The target was a bacterial chorismate mutase.

Target sequence: MTEENPLLALRDKISALDEKLLALLAERRGLAVEVGKAKLASHRPVRDIDRERDLLERLMTIGKRHNLDAHYITRLFQLIIEDSVLTSKPCCSSI

Starting antibody Fv, numbered sequentially along each chain: VH: QVQLLESGAELARPGASVKLSCKASGYTFTEYSIQWVRQRPGQGLEWIGAINPYDGDTRYSQKFKGKATLTADTSSSTASMQLSSLASEDSAVYYCARIYFEKDYWGQGTSVTVSS VL: DIQMTQSPSSLSASLGGKVTITCKANQDILVFVAWYQHKPGKGPRLLIYYASILQSGISSRFSGSGSGRDYSFSISNLEPEDAATYYCLQLFKRHLTFGGGTKLEIK

This is the structural model for those sequences.
Amino acid sequence: MTEENPLLALRDKISALDEKLLALLAERRGLAVEVGKAKLASHRPVRDIDRERDLLERLMTIGKRHNLDAHYITRLFQLIIEDSVLTSKPCCSSI
Amino acid sequence: QVQLLESGAELARPGASVKLSCKASGYTFTEYSIQWVRQRPGQGLEWIGAINPYDGDTRYSQKFKGKATLTADTSSSTASMQLSSLASEDSAVYYCARIYFEKDYWGQGTSVTVSS
Amino acid sequence: DIQMTQSPSSLSASLGGKVTITCKANQDILVFVAWYQHKPGKGPRLLIYYASILQSGISSRFSGSGSGRDYSFSISNLEPEDAATYYCLQLFKRHLTFGGGTKLEIK
Repeated sequence: MTEENPLLALRDKISALDEKLLALLAERRGLAVEVGKAKLASHRPVRDIDRERDLLERLMTIGKRHNLDAHYITRLFQLIIEDSVLTSKPCCSSI
Repeated sequence: QVQLLESGAELARPGASVKLSCKASGYTFTEYSIQWVRQRPGQGLEWIGAINPYDGDTRYSQKFKGKATLTADTSSSTASMQLSSLASEDSAVYYCARIYFEKDYWGQGTSVTVSS
Repeated sequence: DIQMTQSPSSLSASLGGKVTITCKANQDILVFVAWYQHKPGKGPRLLIYYASILQSGISSRFSGSGSGRDYSFSISNLEPEDAATYYCLQLFKRHLTFGGGTKLEIK
């Protein structure tokens, strides 16, 4: 019986979560593009490091509630935020 | 490449004011706050305050409230710090810096000497 | 303002050795800590950010760790150019605070 092999069941659950994770990251990236368009239309800077710091502080607090290591959250969201900044900058220099 | 070029050395009398400048280049000036840091002779680094050049928002260390006034001019990409009511303890090297974790850049430092 | 207590204030060590410097915050600062090297006549140089991440171009002989209120910084295989003053910096809540500094001498 498959329910007597907990390793296969756990691997299936992890795979399902990984698909949801990628979908959420893609949705987040799409919102970053829309934020970039709004900033361009209002002549705001693409990057606002004071707000990024506020975001990181909030994310670290949320992570602590979920027993996620602060170093893990920092490394993860450094990648996500840098991607969002790059994605929100249209390709307009050298072209 | 990112550069922060600070103004030249200042010699001032007690009770005077001086204005130090920090000209930024190589990046979008309004995206990053400018930090100000001092080092008195034989002492450690002290944070003075910061300014967000986009909206002019300022933050000060409690020690420097009333002593330092931070401004930014987006048309010239220049942050400035005015030090008022100078005393001998204000003699120091003053740095401007862009401090955002790995995106870290410092000016060369400006020496201020207050002597009677 | 958040306070950072850095220890020791000075340190002397031999070439090839290892030293450890600590900083303690008066509240949880969620790994918002950087470590700097400062030599006379030069601006401060960033070594470590987010308490443990090595800056690009910095030797892996430098390392950092810690969480909450307690942070550590270490230099292994000491070289003559490591003689400098080292500072922790907290960057939590938009107000920055340096530790008091540690002057490292290489004997």

All structures and binding effects described here were predicted by computation, not measured.

## Mutant 1: VL 30 and 53

VL Leu30Val/Ile53Arg ranked about level with the starting design, which remained the reference, the best design so far. Valine kept leucine's contact with target Met60. Arginine added hydrogen bonds to target Thr74 and Gln78, but lay against target Arg75, where repulsion between positive charges may have cancelled any benefit.

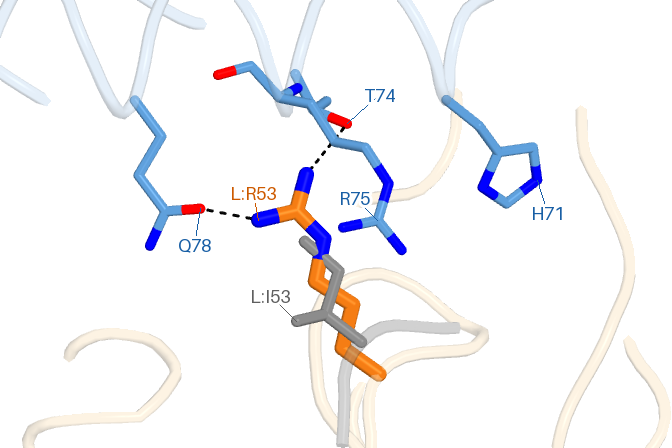
VL Ile53Arg, with the old side chain in gray, the new in orange, and target His71, Thr74, Arg75 and Gln78 in blue. Only one of the repeated predictions is pictured each time, with dashes for its possible hydrogen bonds; a bond that most other predictions lack is treated as absent in the text.

## Mutant 2: VL 50 and 91

VL Tyr50Asn/Leu91Glu ranked better and became the reference. Asparagine preserved the contact with target Thr74 and added a hydrogen bond to target Gln78. Where leucine had only grazed target Arg53, glutamate formed a salt bridge and a backbone hydrogen bond. Both edits gave polar target residues a partner, so either could have contributed.

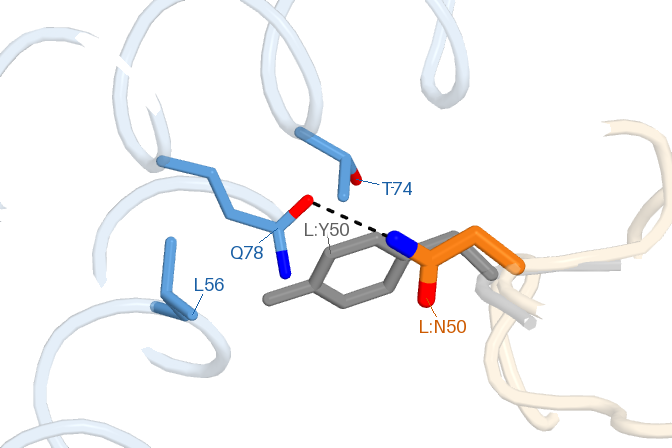
VL Tyr50Asn with target Leu56, Thr74 and Gln78.

## Mutant 3: VH 32 and VL 33

VH Tyr32Trp/VL Val33Leu was a better predicted binder, and both edits were kept. In CDR-H1, tryptophan lost tyrosine's hydrogen bond to target Arg47 but still rested against target Arg47 and Ile49, perhaps covering them better with its larger ring. VL residue 33 made no lasting target contact in either form. Elsewhere, VH Asn52 gained a hydrogen bond to target Asp48, and VH Arg59 a salt bridge to target Asp50.

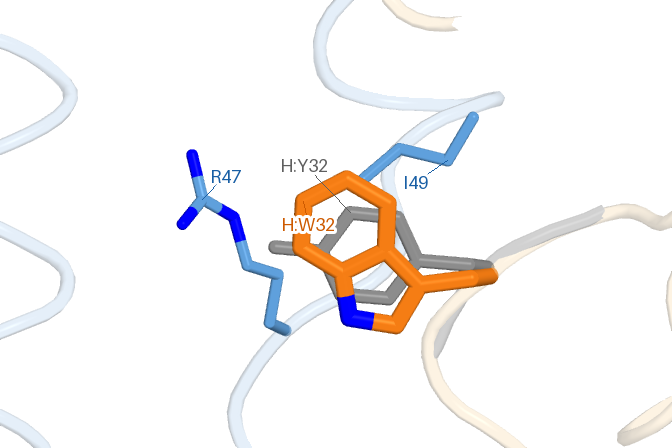
VH Tyr32Trp beside target Arg47 and Ile49.

## Mutant 4: VL 94

VL Arg94Ile was predicted to destabilize the complex severely and was discarded. This CDR-L3 arginine had formed salt bridges with target Asp50 and Asp54, which uncharged isoleucine could not replace. As the only edit, it offered good evidence that this acidic patch favored a positive partner.

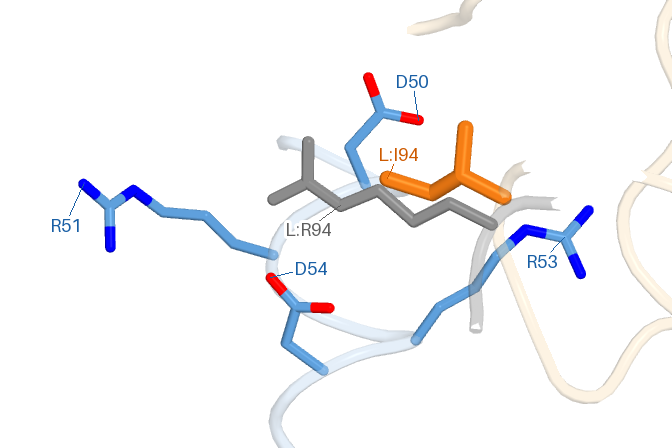
VL Arg94Ile with target Asp50, Arg51, Arg53 and Asp54.

## Mutant 5: VL 91

VL Glu91Met ranked worse, so glutamate stayed. Methionine kept the backbone hydrogen bond to target Arg53 and lay against that residue, but the salt bridge was gone. Nonpolar contact was apparently a poor substitute for a complementary charge.

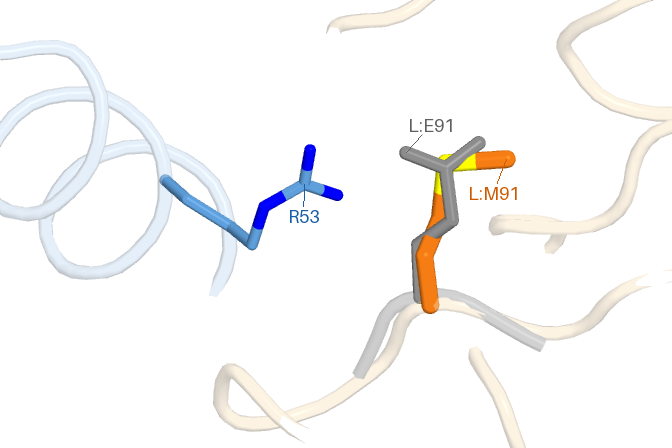
VL Glu91Met next to target Arg53.

## Mutant 6: VH 101 and VL 32

By the model, VH Phe101Lys/VL Phe32Tyr was far less likely to bind, and it was dropped. Both phenylalanines had touched target Leu56, with VL Phe32 also reaching target Glu57. The lysine instead met target Gln78, and the tyrosine target Met60. Losing hydrophobic cover over Leu56 was a plausible cause, though neither edit was tested alone.

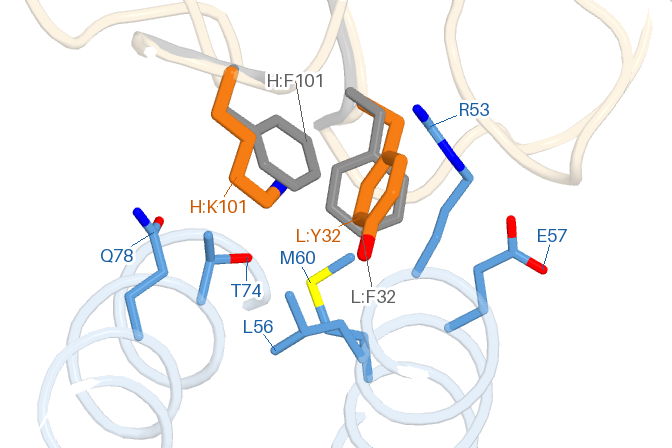
VH Phe101Lys/VL Phe32Tyr with target Leu56, Glu57, Met60 and Gln78.

## Mutant 7: VH 32 and 33

VH Trp32Arg/Ser33Ala ranked far worse and was not kept. The model could not place this mutant reliably, so its contacts were unknown. In the reference, tryptophan lay against target Arg47 and Ile49, and serine hydrogen-bonded to target Asp50. Putting a positive charge near Arg47, removing the serine hydroxyl, or both might have been responsible.

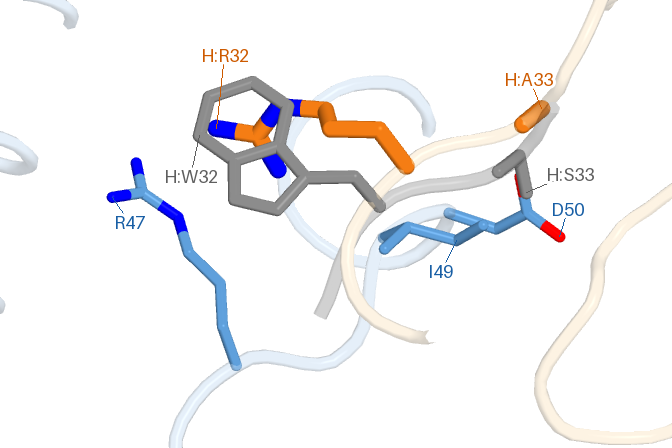
VH Trp32Arg/Ser33Ala with target Arg47, Ile49 and Asp50.

## Mutant 8: VL 30

VL Leu30Phe was predicted to be helpful and joined the reference. Leucine had contacted target Met60, whereas phenylalanine reached target Ala70 as well, suggesting that the ring filled this nonpolar patch better. Other contacts shifted too: VL Phe32 gained target Met60, and VL Lys93 traded its backbone hydrogen bond to target Glu57 for a salt bridge.

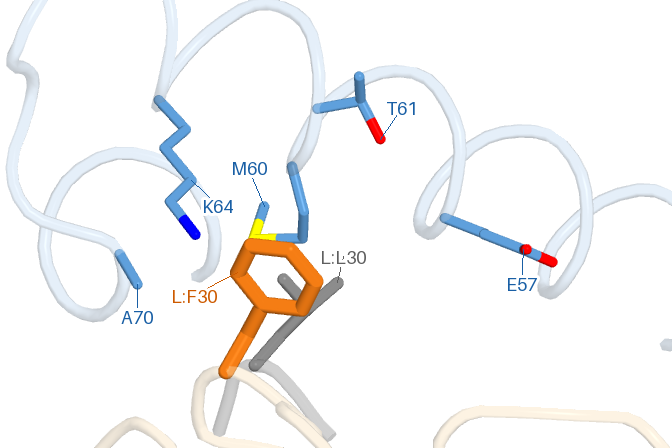
VL Leu30Phe among target Glu57, Met60, Lys64 and Ala70.

## Mutant 9: VH 32 and 100

VH Trp32Leu/Tyr100Gln was a much poorer predicted binder, leaving the reference unchanged. Leucine held on to target Ile49 but lost target Arg47. Glutamine hydrogen-bonded to target Arg53 but gave up tyrosine's contacts with target Glu52. VH Glu31 also lost its hydrogen bonds to the target backbone, so one or both rings may have helped seat CDR-H1.

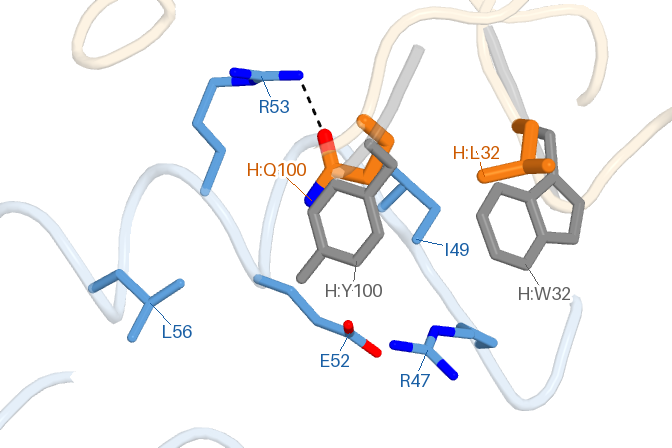
VH Trp32Leu/Tyr100Gln with target Arg47, Ile49, Glu52 and Arg53.

## Mutant 10: VL 31 and 52

VL Val31Thr/Ser52Tyr was predicted to be harmful and was set aside. Valine had nestled against target Ala70, His71 and Thr74, while the similarly sized but more polar threonine only brushed His71. Tyrosine settled against that histidine, but the backbone hydrogen bond to it from VL Gly66 disappeared. The new ring contact seemingly did not cover these losses.

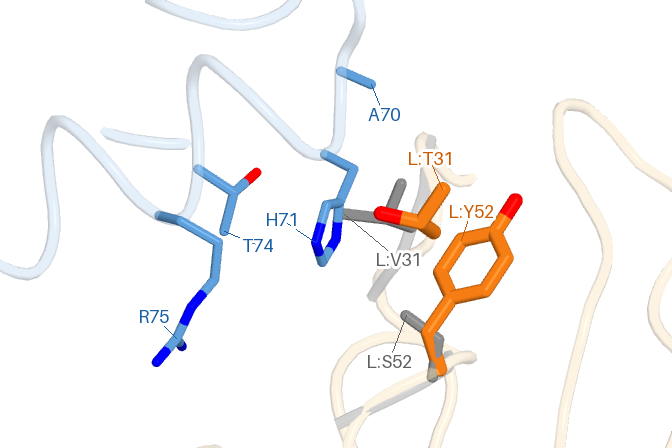
VL Val31Thr/Ser52Tyr with target Ala70, His71, Thr74 and Arg75.

## Mutant 11: VH 30 and VL 92

VH Thr30Trp/VL Phe92Thr was predicted to stabilize the complex and became the reference. Tryptophan spread across target His43, Arg44 and Pro45, a loop where threonine had met only the proline. VL residue 92 largely withdrew from target Glu57, while VL Phe30 and Phe32 moved against it. The gain could have come from either site.

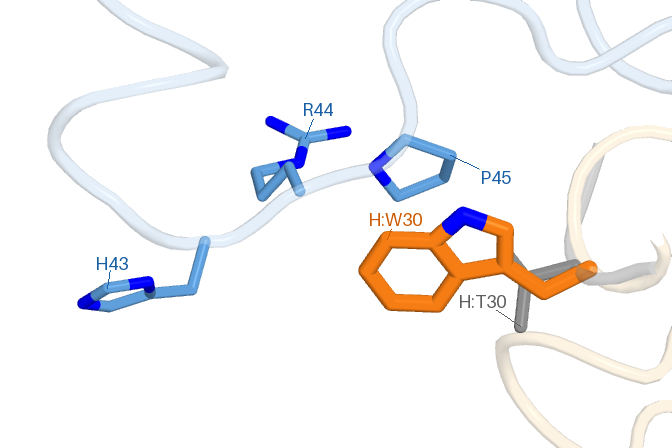
VH Thr30Trp beside target His43, Arg44 and Pro45.

## Mutant 12: VH 30 and VL 52

VH Trp30Gly/VL Ser52Thr ranked about the same, so the reference stood. Glycine gave up nearly all of tryptophan's loop contact, while threonine sat more closely against target His71 and VH Glu31 regained a hydrogen bond to the backbone of target Val46. Either these gains compensated, or the tryptophan mattered less than its broad footprint suggested.

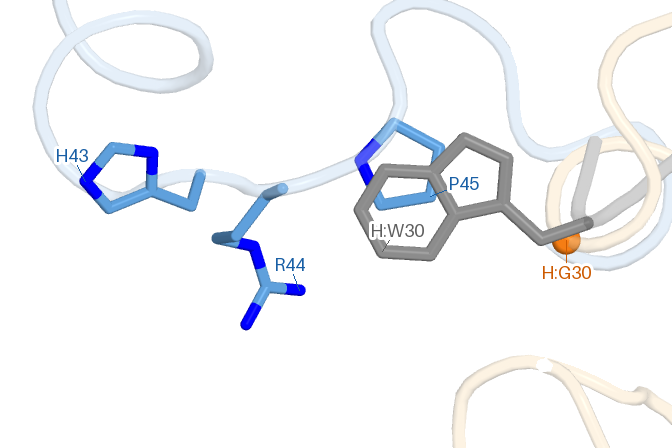
VH Trp30Gly with target His43, Arg44 and Pro45.

## Mutant 13: VH 100

VH Tyr100Phe was predicted to be harmless but offered no gain and was not adopted. Phenylalanine kept the ring contacts with target Ile49, Glu52 and Arg53, losing only the hydrogen bond to Glu52. The hydroxyl therefore looked dispensable.

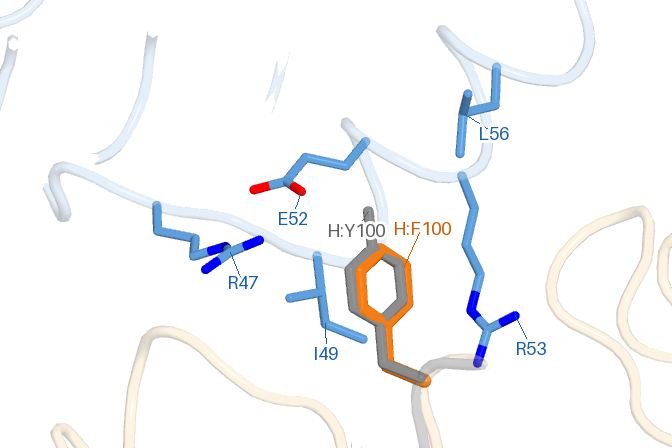
VH Tyr100Phe among target Ile49, Glu52 and Arg53.

## Mutant 14: VL 30

VL Phe30Tyr left the ranking essentially unchanged, and phenylalanine stayed. Both rings lay against target Glu57 and Met60, so the site seemed to tolerate a hydroxyl. Salt bridges from VL Asp28 to target Lys64 and from VL Arg94 to target Asp50 were lost without evident cost.

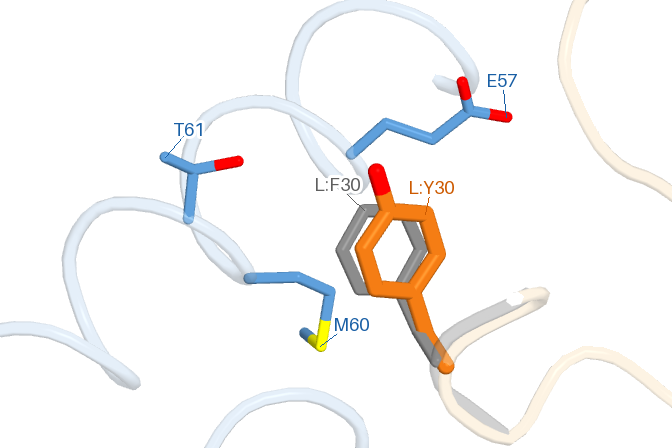
VL Phe30Tyr with target Glu57, Met60 and Thr61.

## Mutant 15: VH 100 and VL 53

VH Tyr100Glu/VL Ile53Gln was a poorer predicted binder and was rejected. Glutamate lost the ring's contacts with target Ile49 and Glu52 and scarcely reached target Arg53, possibly because the acidic Glu52 repelled it. Glutamine loosened the contact with target Arg75, and VH Lys103 lost its salt bridge to target Glu82, leaving several possible causes.

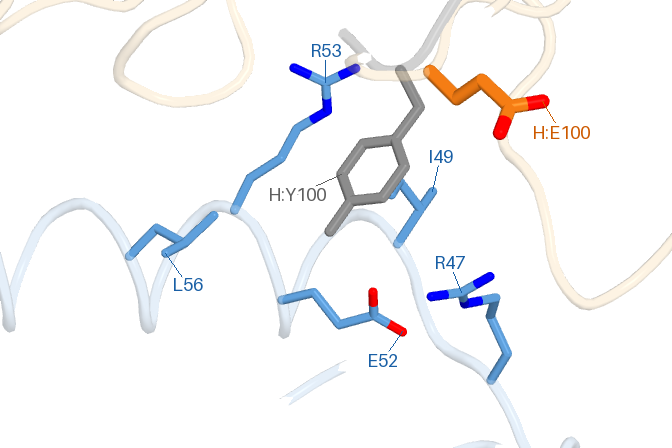
VH Tyr100Glu with target Ile49, Glu52 and Arg53.

## Mutant 16: VH 99 and 101

VH Ile99Thr/Phe101Leu ranked worse and was not carried forward. Threonine retained the hydrogen bond to target Arg53, which came from the backbone. Leucine touched target Gln78 instead of target Leu56, as lysine had in mutant 6. This hinted that phenylalanine fitted this CDR-H3 position better, although VL Phe32 picked up Leu56 and the threonine could have shared the blame.

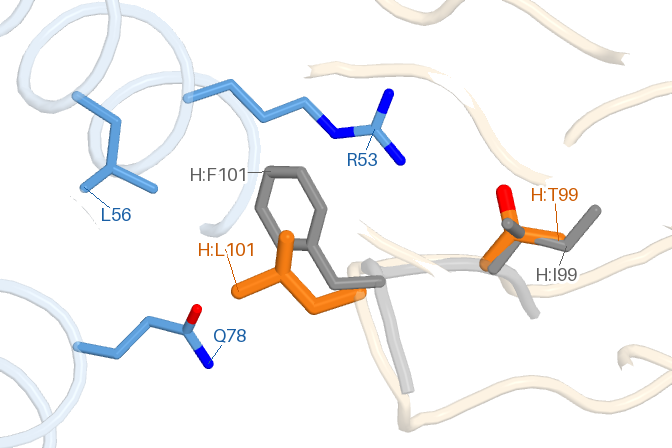
VH Ile99Thr/Phe101Leu with target Arg53, Leu56 and Gln78.

## The final design

Mutant 11 was the best overall, ranking far better than the start, with a confidently predicted interface. It carried VH Thr30Trp/Tyr32Trp and VL Leu30Phe/Val33Leu/Tyr50Asn/Leu91Glu/Phe92Thr.

Final sequence: VH: QVQLLESGAELARPGASVKLSCKASGYTFWEWSIQWVRQRPGQGLEWIGAINPYDGDTRYSQKFKGKATLTADTSSSTASMQLSSLASEDSAVYYCARIYFEKDYWGQGTSVTVSS VL: DIQMTQSPSSLSASLGGKVTITCKANQDIFVFLAWYQHKPGKGPRLLIYNASILQSGISSRFSGSGSGRDYSFSISNLEPEDAATYYCLQETKRHLTFGGGTKLEIK

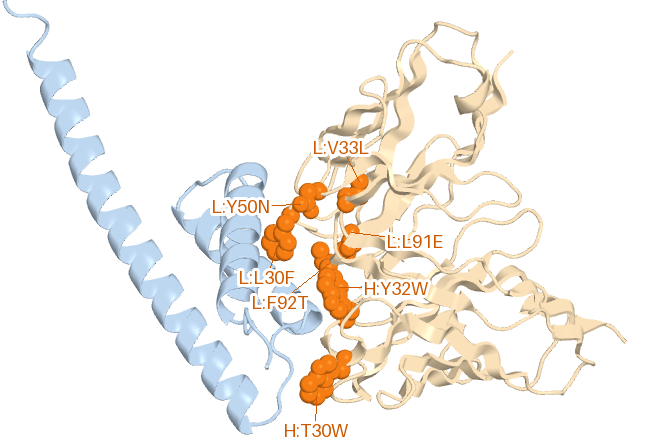
The final complex, with the target in pale blue, the binder in pale orange and side chains that differ from the start as orange spheres.

## What this target wants from a binder

The predictions most clearly favored matching the charges on the target's helix: arginine at VL 94 for target Asp50 and Asp54, and glutamate at VL 91 for target Arg53. VH Ser33, Asn52 and Arg59 supplied further polar partners for target Asp50.

They also favored aromatic rings around those charges. At VL 30, against target Met60, phenylalanine outranked leucine, and tyrosine did about as well as phenylalanine. At VH 100, either ring served against target Ile49, Glu52 and Arg53. Paired edits gave less direct support to VH Trp32 on target Arg47 and Ile49, VH Phe101 on target Leu56, and VL Phe32 nearby. The same caution applied to two smaller residues, VL Val31 by target His71 and VL Asn50 by target Gln78.

By the model, the edits to avoid were nonpolar replacements at VL 91 or 94 and, more tentatively, removal of the rings at VH 32, 100 or 101. Extra contacts alone, such as those of an arginine placed beside target Arg75, did not ensure a better predicted binder.